Side-chain recognition at the surface of a bacterial nucleotidyltransferase domain

The target was a bacterial protein containing a polymerase beta nucleotidyltransferase domain, and the binder was a 63-residue minibinder.

Target sequence: MADTQLIEKLRRAAAVFEGTGVLAAYAFGSRITGRPRPDSDCDVGYFRELSAAPDPLPFREEMRLADVLSQAAGVEVDLRDLSDAPLEARGRAVEEGVRLFSGDDVRRVGLERDLLARYHDYKDAFRHMHELRLRSGAGRRTH

Starting binder: MPKEYYSKDGDPEGEDLLLKDIKSEIPNASKRYIEKSLEKAWTTYGLITKESLERLIERVRAL

The two are predicted to dock like this:
């Protein structure tokens, strides 16, 4: 149920990320996974190339980028810097999202590989701990 | 670089300037998007206090 016209519009507008220090950007969330409300924002997350852009983008620059993307998409874009976001948020954006921009394919592939490996390990560990808690709870009751 | 562009003490002039600058950058933004931008000004950028954020959100919702 992904909106291919929305994605195409965002990909065309994603050239706005050139020269900003952004390494990669992804569309994600309900408009990509197929259950949006009519007034839902479109989530776009980006990662900075930390060797060249260790600090967040200037406040007004990030707003301007979001405005360009929103005008191009015809819906408001919730632009988020994922560079320092929790592992789950970063992993979901890359795994479930659609790539809009790549400023350096080699570094981007490295980012995706390393992030997804950590994210999948996190999900496996979380699921395992949850199952152990369920069994521990049942065992405690039965002794 | 200049993180003191807006007042951290909830100065009314600083709050007015922040709204002006947000509207300058995103002139057609919905109230919800302006509120999100204000939240970033507090959380990510440290440009306002939590009390200023709360006042600014109420001002935007009243428009």
């Amino acid at each position: 149920m992904a909106d291919t016209q929305l994605i195409e519009k965002l990909r065309r507008a994603a050239a706005v990320f050139e020269g900003t220090g952004v390494l990669a950007a992804y569309a994600f969330g309900s408009r990509i996974t197929g259950r949006p409300r009519p007034d839902s924002d479109c989530d776009v997350g980006y990662f900075r190339e930390l060797s060249a852009a260790p600090d967040p983008l200037p406040f007004r620059e990030e707003m301007r980028l979001a405005d360009v993307l929103s005008q191009a998409a015809g819906v408001e874009v919730d632009l988020r810097d994922l560079s320092d976001a929790p592992l789950e948020a970063r992993g979901r954006a890359v795994e479930e999202g659609v790539r809009l921009f790549s400023g350096d394919d080699v570094r981007r592939v490295g980012l995706e590989r390393d992030l997804l490996a950590r994210y999948h390990d996190y999900k496996d560990a979380f699921r395992h701990m949850h199952e152990l808690r369920l069994r521990s709870g049942a065992g405690r009751r039965t002794h | 670089m200049p993180k003191e562009y807006y007042s951290k003490d909830g100065d009314p002039e600083g709050e007015d300037l922040l709204l002006k600058d947000i509207k300058s950058e995103i002139p057609n933004a919905s109230k919800r998007y302006i509120e999100k931008s204000l939240e970033k000004a507090w959380t990510t950028y440290g440009l306002i206090t939590k009390e200023s954020l709360e006042r600014l959100i109420e001002r935007v919702r009243a428009l």

The site centred on a target helix bearing nonpolar F59 and M63 among charged R60, E62, R64 and D67. Beside it lay a short strand, V77 to L79, and loops carrying acidic D39, D41 and E76. All structures and binding outcomes described here were computed, not measured.

Each variant was compared with the template, the best design up to that point and initially the starting binder.

1. E25D, in the binder's first helix, left predicted binding essentially unchanged. Like glutamate, the shorter aspartate formed a salt bridge with target R60 and lay against R60 and M63, so either length seemed to serve. The edit was not kept.

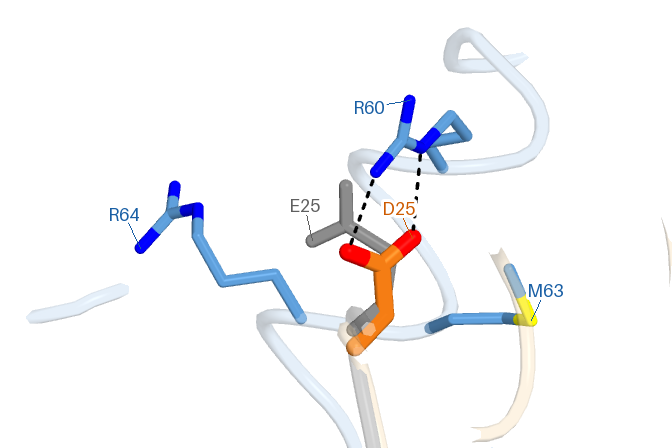
E25D beside target R60, M63 and R64, with the old side chain gray, the new one orange and target residues blue. Dashes in these pictures mark polar contacts in a single prediction; some don't hold up in repeat predictions, and the text doesn't count them.

2. Y45F, in the binder's second helix, was predicted to be harmless but was not adopted. Tyrosine had hydrogen-bonded to the backbone of target L57 and rested on P58 and F59. Phenylalanine lost that bond and lay against F59 and E62, suggesting that the hydroxyl was dispensable while a ring still covered F59.

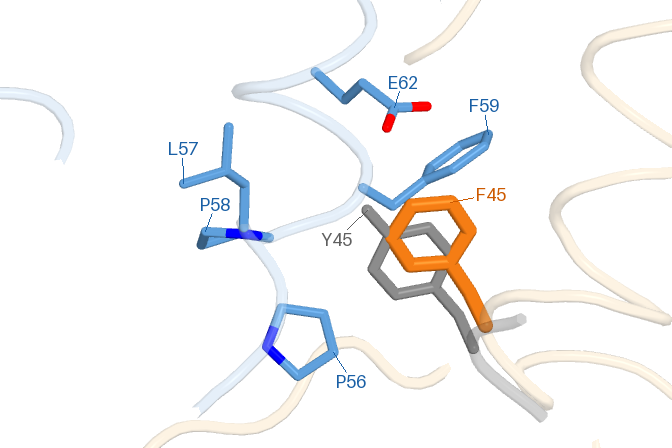
Y45F with target L57, P58, F59 and E62.

3. With D21E, in the binder's first helix, predicted binding was weaker. Glutamate preserved the salt bridge to target R60 but no longer nestled against that side chain. The extra methylene apparently spoiled a close fit, and D21 stayed.

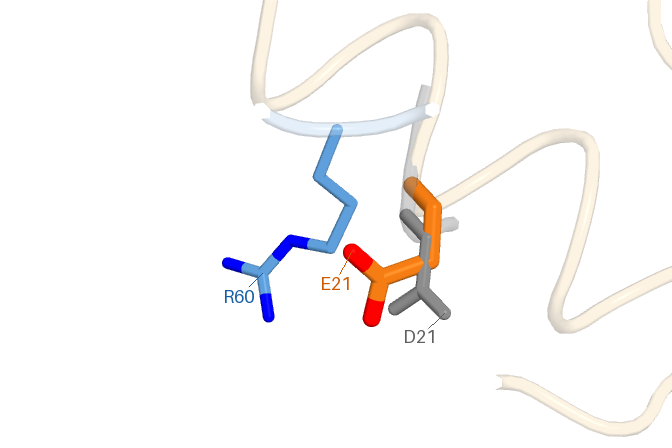
D21E next to target R60.

4. Y5W made no appreciable difference to predicted binding. Neither aromatic residue, in the binder's N-terminal loop, touched the target consistently, so the larger ring had no evident partner. Tyrosine was retained.

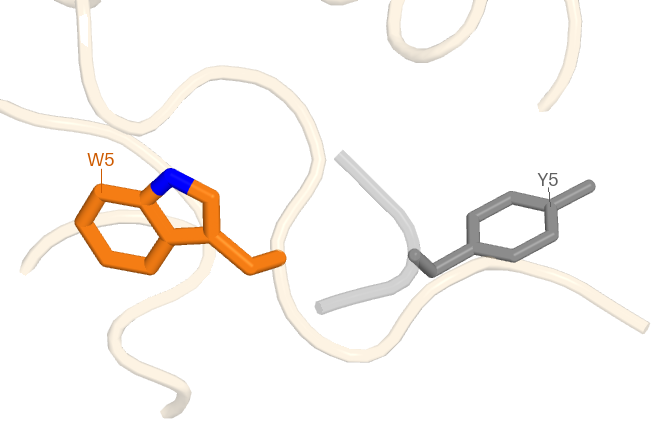
Y5W, with the old binder superposed on the new pose and no target residue near enough to draw.

5. I26T, in the loop after the binder's first helix, was expected to hurt and was dropped. Both residues lay against target M63 and D67, so the contacts alone did not explain the loss. A smaller, more polar side chain may have covered the methionine less effectively.

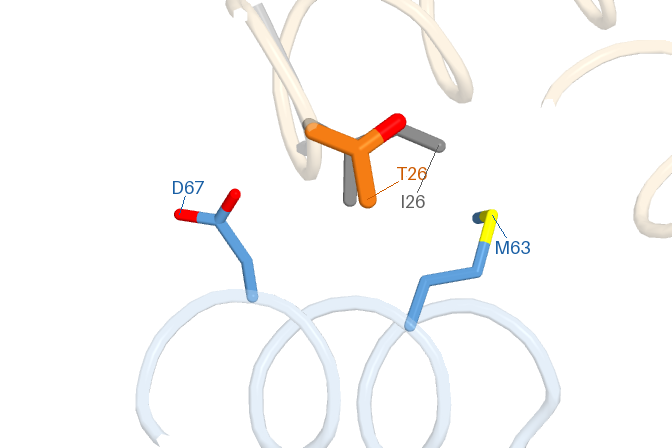
I26T with target M63 and D67.

6. On introducing S37Q in the binder's second helix, the modelled interface improved. Serine had only grazed target F59 and M63, whereas glutamine reached far enough to settle against M63, probably filling spare room. This variant became the template.

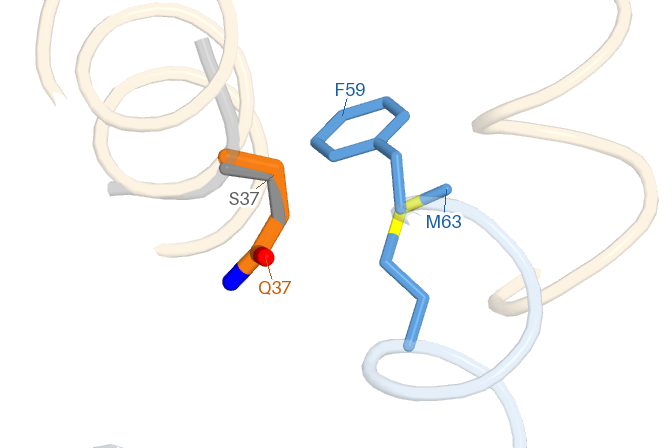
S37Q beside target F59 and M63.

7. L47A, in the loop after the binder's second helix, reduced predicted binding. Leucine had rested on target F59, but alanine made no lasting contact, and binder R32 also lost its hydrogen bond to the backbone of target D39. The phenyl ring probably needed the larger nonpolar neighbour, and L47 stayed.

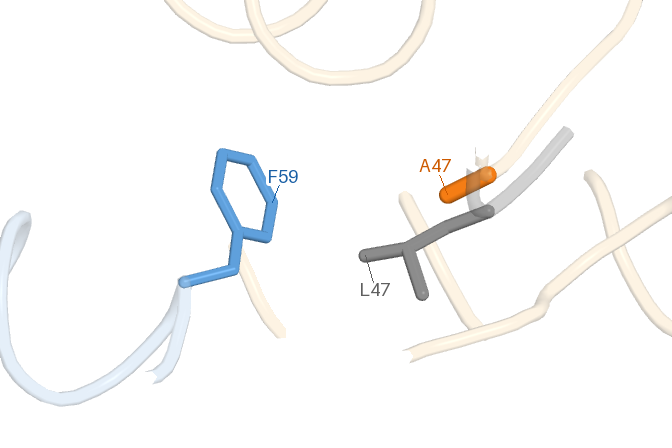
L47A next to target F59.

8. With I26M, predicted binding was stronger. Isoleucine had touched target M63 and D67; methionine engaged just M63, while binder Y33 gained a hydrogen bond to target S70. A flexible, unbranched nonpolar chain may have fitted M63 better and let neighbouring residues settle. The new template carried Q37 and M26.

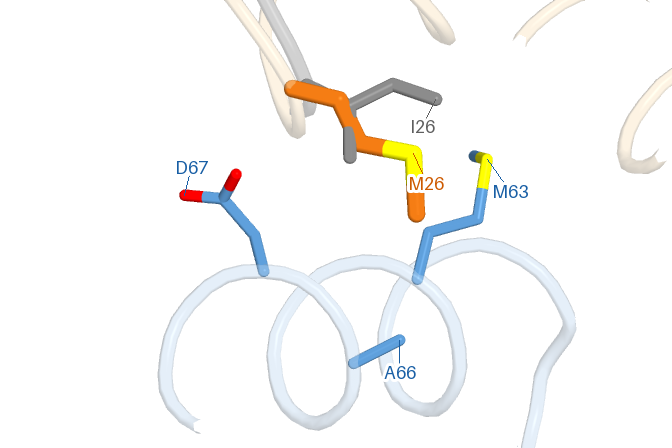
I26M with target M63, A66 and D67.

9. M26F was predicted to be very harmful. The ring extended the contact from target M63 to A66 and D67, but the bond from binder Y33 to target S70 disappeared. Binder E25 also lost its salt bridge with target R60 and approached the like-charged D67. The rigid ring seemed to gain contact at its neighbours' expense, and methionine was kept.

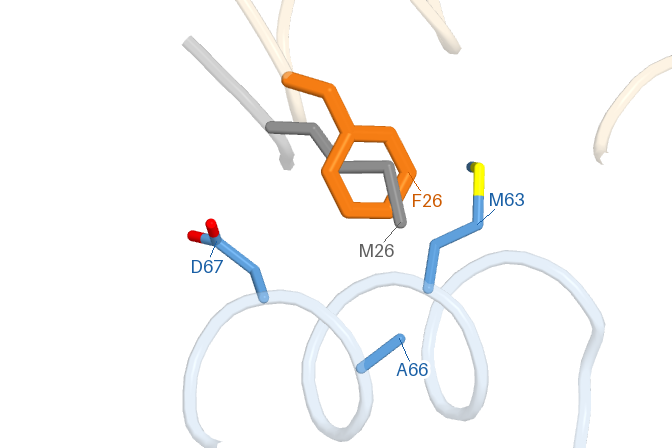
M26F with target M63, A66 and D67.

10. The pair D21E and P27D was expected to hurt and was not kept. Binder E21 again held the salt bridge to target R60 without packing against it, while loop position 27 only brushed target D67 before and after. Binder M26 shifted from target M63 to A66, and binder Y33 lost its bond to target S70. D21E had been unfavorable alone, so the share due to P27D remained unclear.

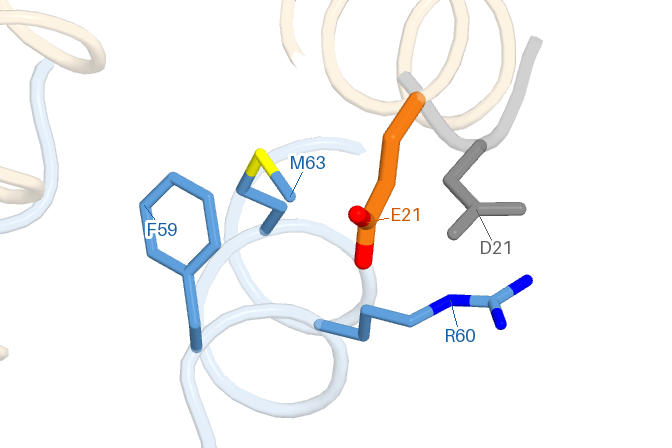
D21E with target F59, R60 and M63.

11. When E4D and A41T were combined, the modelled interface deteriorated sharply. In the binder's N-terminal loop, E4 had lain against target R60; D4 instead met P58 and F59, hydrogen-bonding to the latter's backbone. In the second helix, T41 touched target F59 as alanine had, but binder Q37 lost contact with target M63. Threonine may have crowded the nonpolar patch, though neither edit was tested alone. Both were discarded.

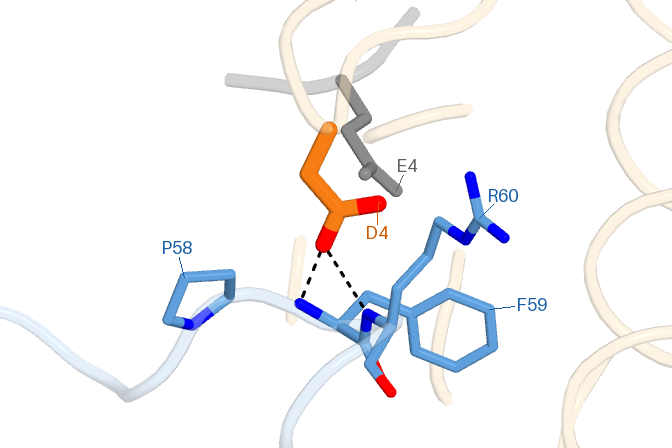
E4D beside target P58, F59 and R60.

12. With M1R and D21K, predicted binding was far weaker. Binder M1 had rested on target P58, and binder D21 had paired with target R60, but the variant could not be placed reliably on the target. Repulsion between lysine and R60 was a plausible cause, although it could not be separated from the effect of M1R. The template stood.

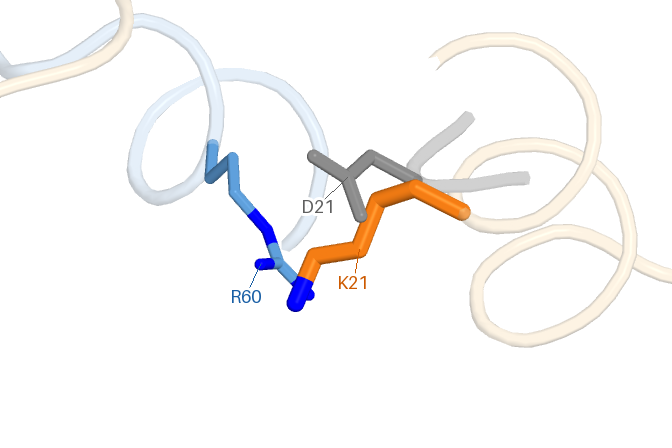
D21K near target R60, with the variant superposed on the earlier design's pose.

13. E4Y was predicted to be harmful and was set aside. Binder E4 had lain along target R60, whereas tyrosine found no stable partner. An acidic side chain presumably suited the arginine's surroundings better than an aromatic one.

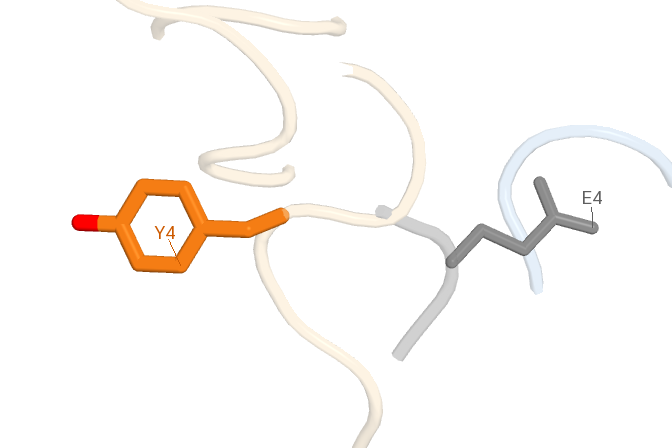
E4Y, with the old binder superposed on the new pose and no target residue near enough to draw.

14. Together, E4A and D21R greatly reduced predicted binding, and neither was kept. Both original acids had contacted target R60, and without them the binder's position was uncertain. As with D21K, a positive charge facing R60 may have been responsible, but the loss of E4 could also have contributed.

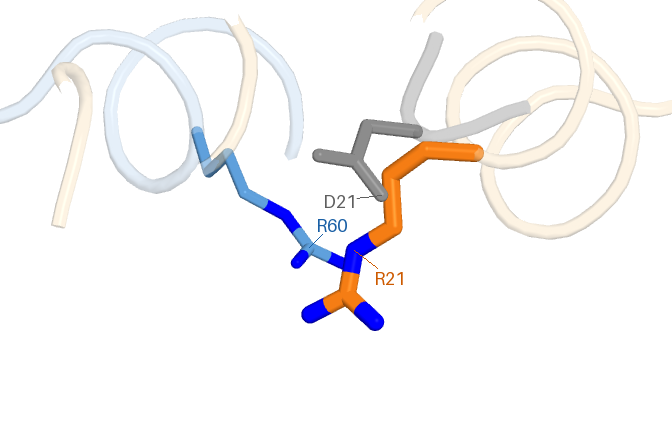
D21R near target R60, with the variant superposed on the earlier design's pose.

15. After R32N, in the binder's second helix, predicted binding was about the same. Arginine had formed a salt bridge with target D41 and a hydrogen bond to the D39 backbone; asparagine merely skimmed D41. These bonds may have added little, or been offset by new contacts between binder E4 and target F59. R32 stayed.

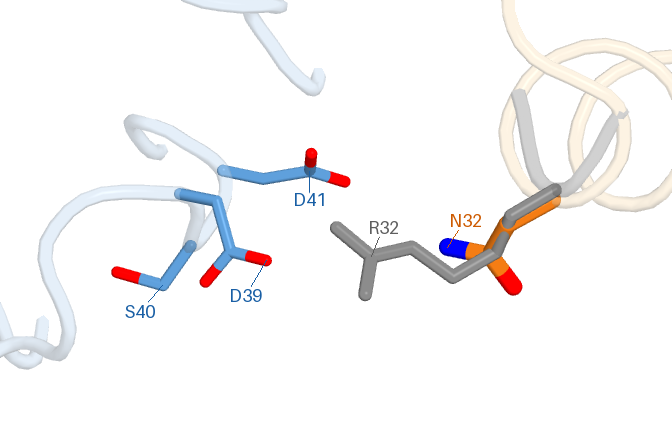
R32N with target D39, S40 and D41.

16. M1Q with E25I was expected to help, and both edits were carried forward. Binder Q1 gave up methionine's contact with target P58. Binder I25 lost glutamate's salt bridge to target R60 but kept the packing against R60 and M63 and extended it to R64. Isoleucine plausibly suited the methionine and the hydrocarbon stems of the two arginines, although neither edit was isolated.

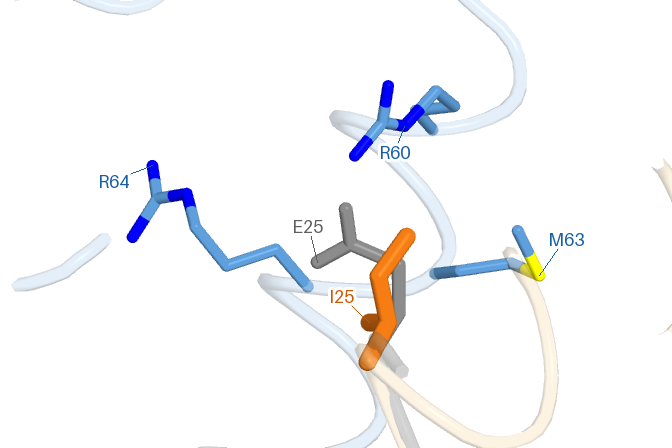
E25I with target R60, M63 and R64.

The last variant was the best overall, carrying M1Q, E25I, I26M and S37Q. Its interface was modelled with confidence, and its predicted binding was much stronger than that of the starting binder.

Final binder: QPKEYYSKDGDPEGEDLLLKDIKSIMPNASKRYIEKQLEKAWTTYGLITKESLERLIERVRAL

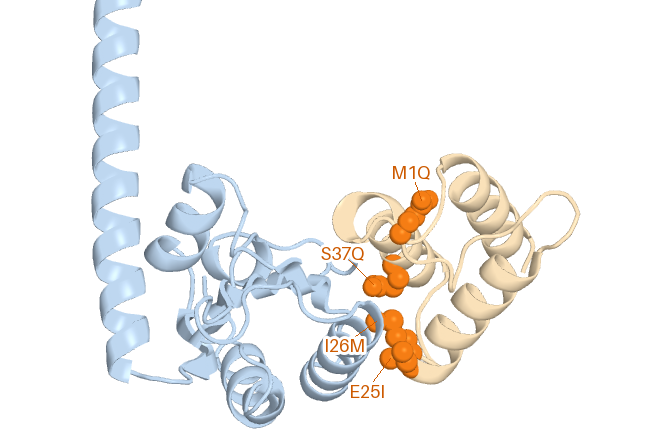
The final complex, with the target pale blue, the binder pale orange and the side chains that differ from the start as orange spheres.

The predictions favored close, largely nonpolar packing around target F59 and M63. Binder L18, A41, Y45 and L47 surrounded F59, with leucine preferred over alanine at 47 and either tyrosine or phenylalanine accepted at 45. Binder I22, I25, M26 and Q37 covered M63. Position 26 did best with flexible methionine, position 37 with the reach of glutamine, and position 25 did not require a charge.

Opposite target R60, the predictions favored short, acidic aspartate at binder position 21, along with glutamate at position 4. The final model also kept salt bridges from binder K36 and K40 to target D41 and E62, and hydrogen bonds from binder S30 and Y33 to target E76 and S70, though these binder positions were never varied. The changes to avoid were threonine or phenylalanine at 26, alanine at 47, tyrosine at 4, a longer acid at 21 and, on the evidence of paired edits only, a positive charge facing target R60.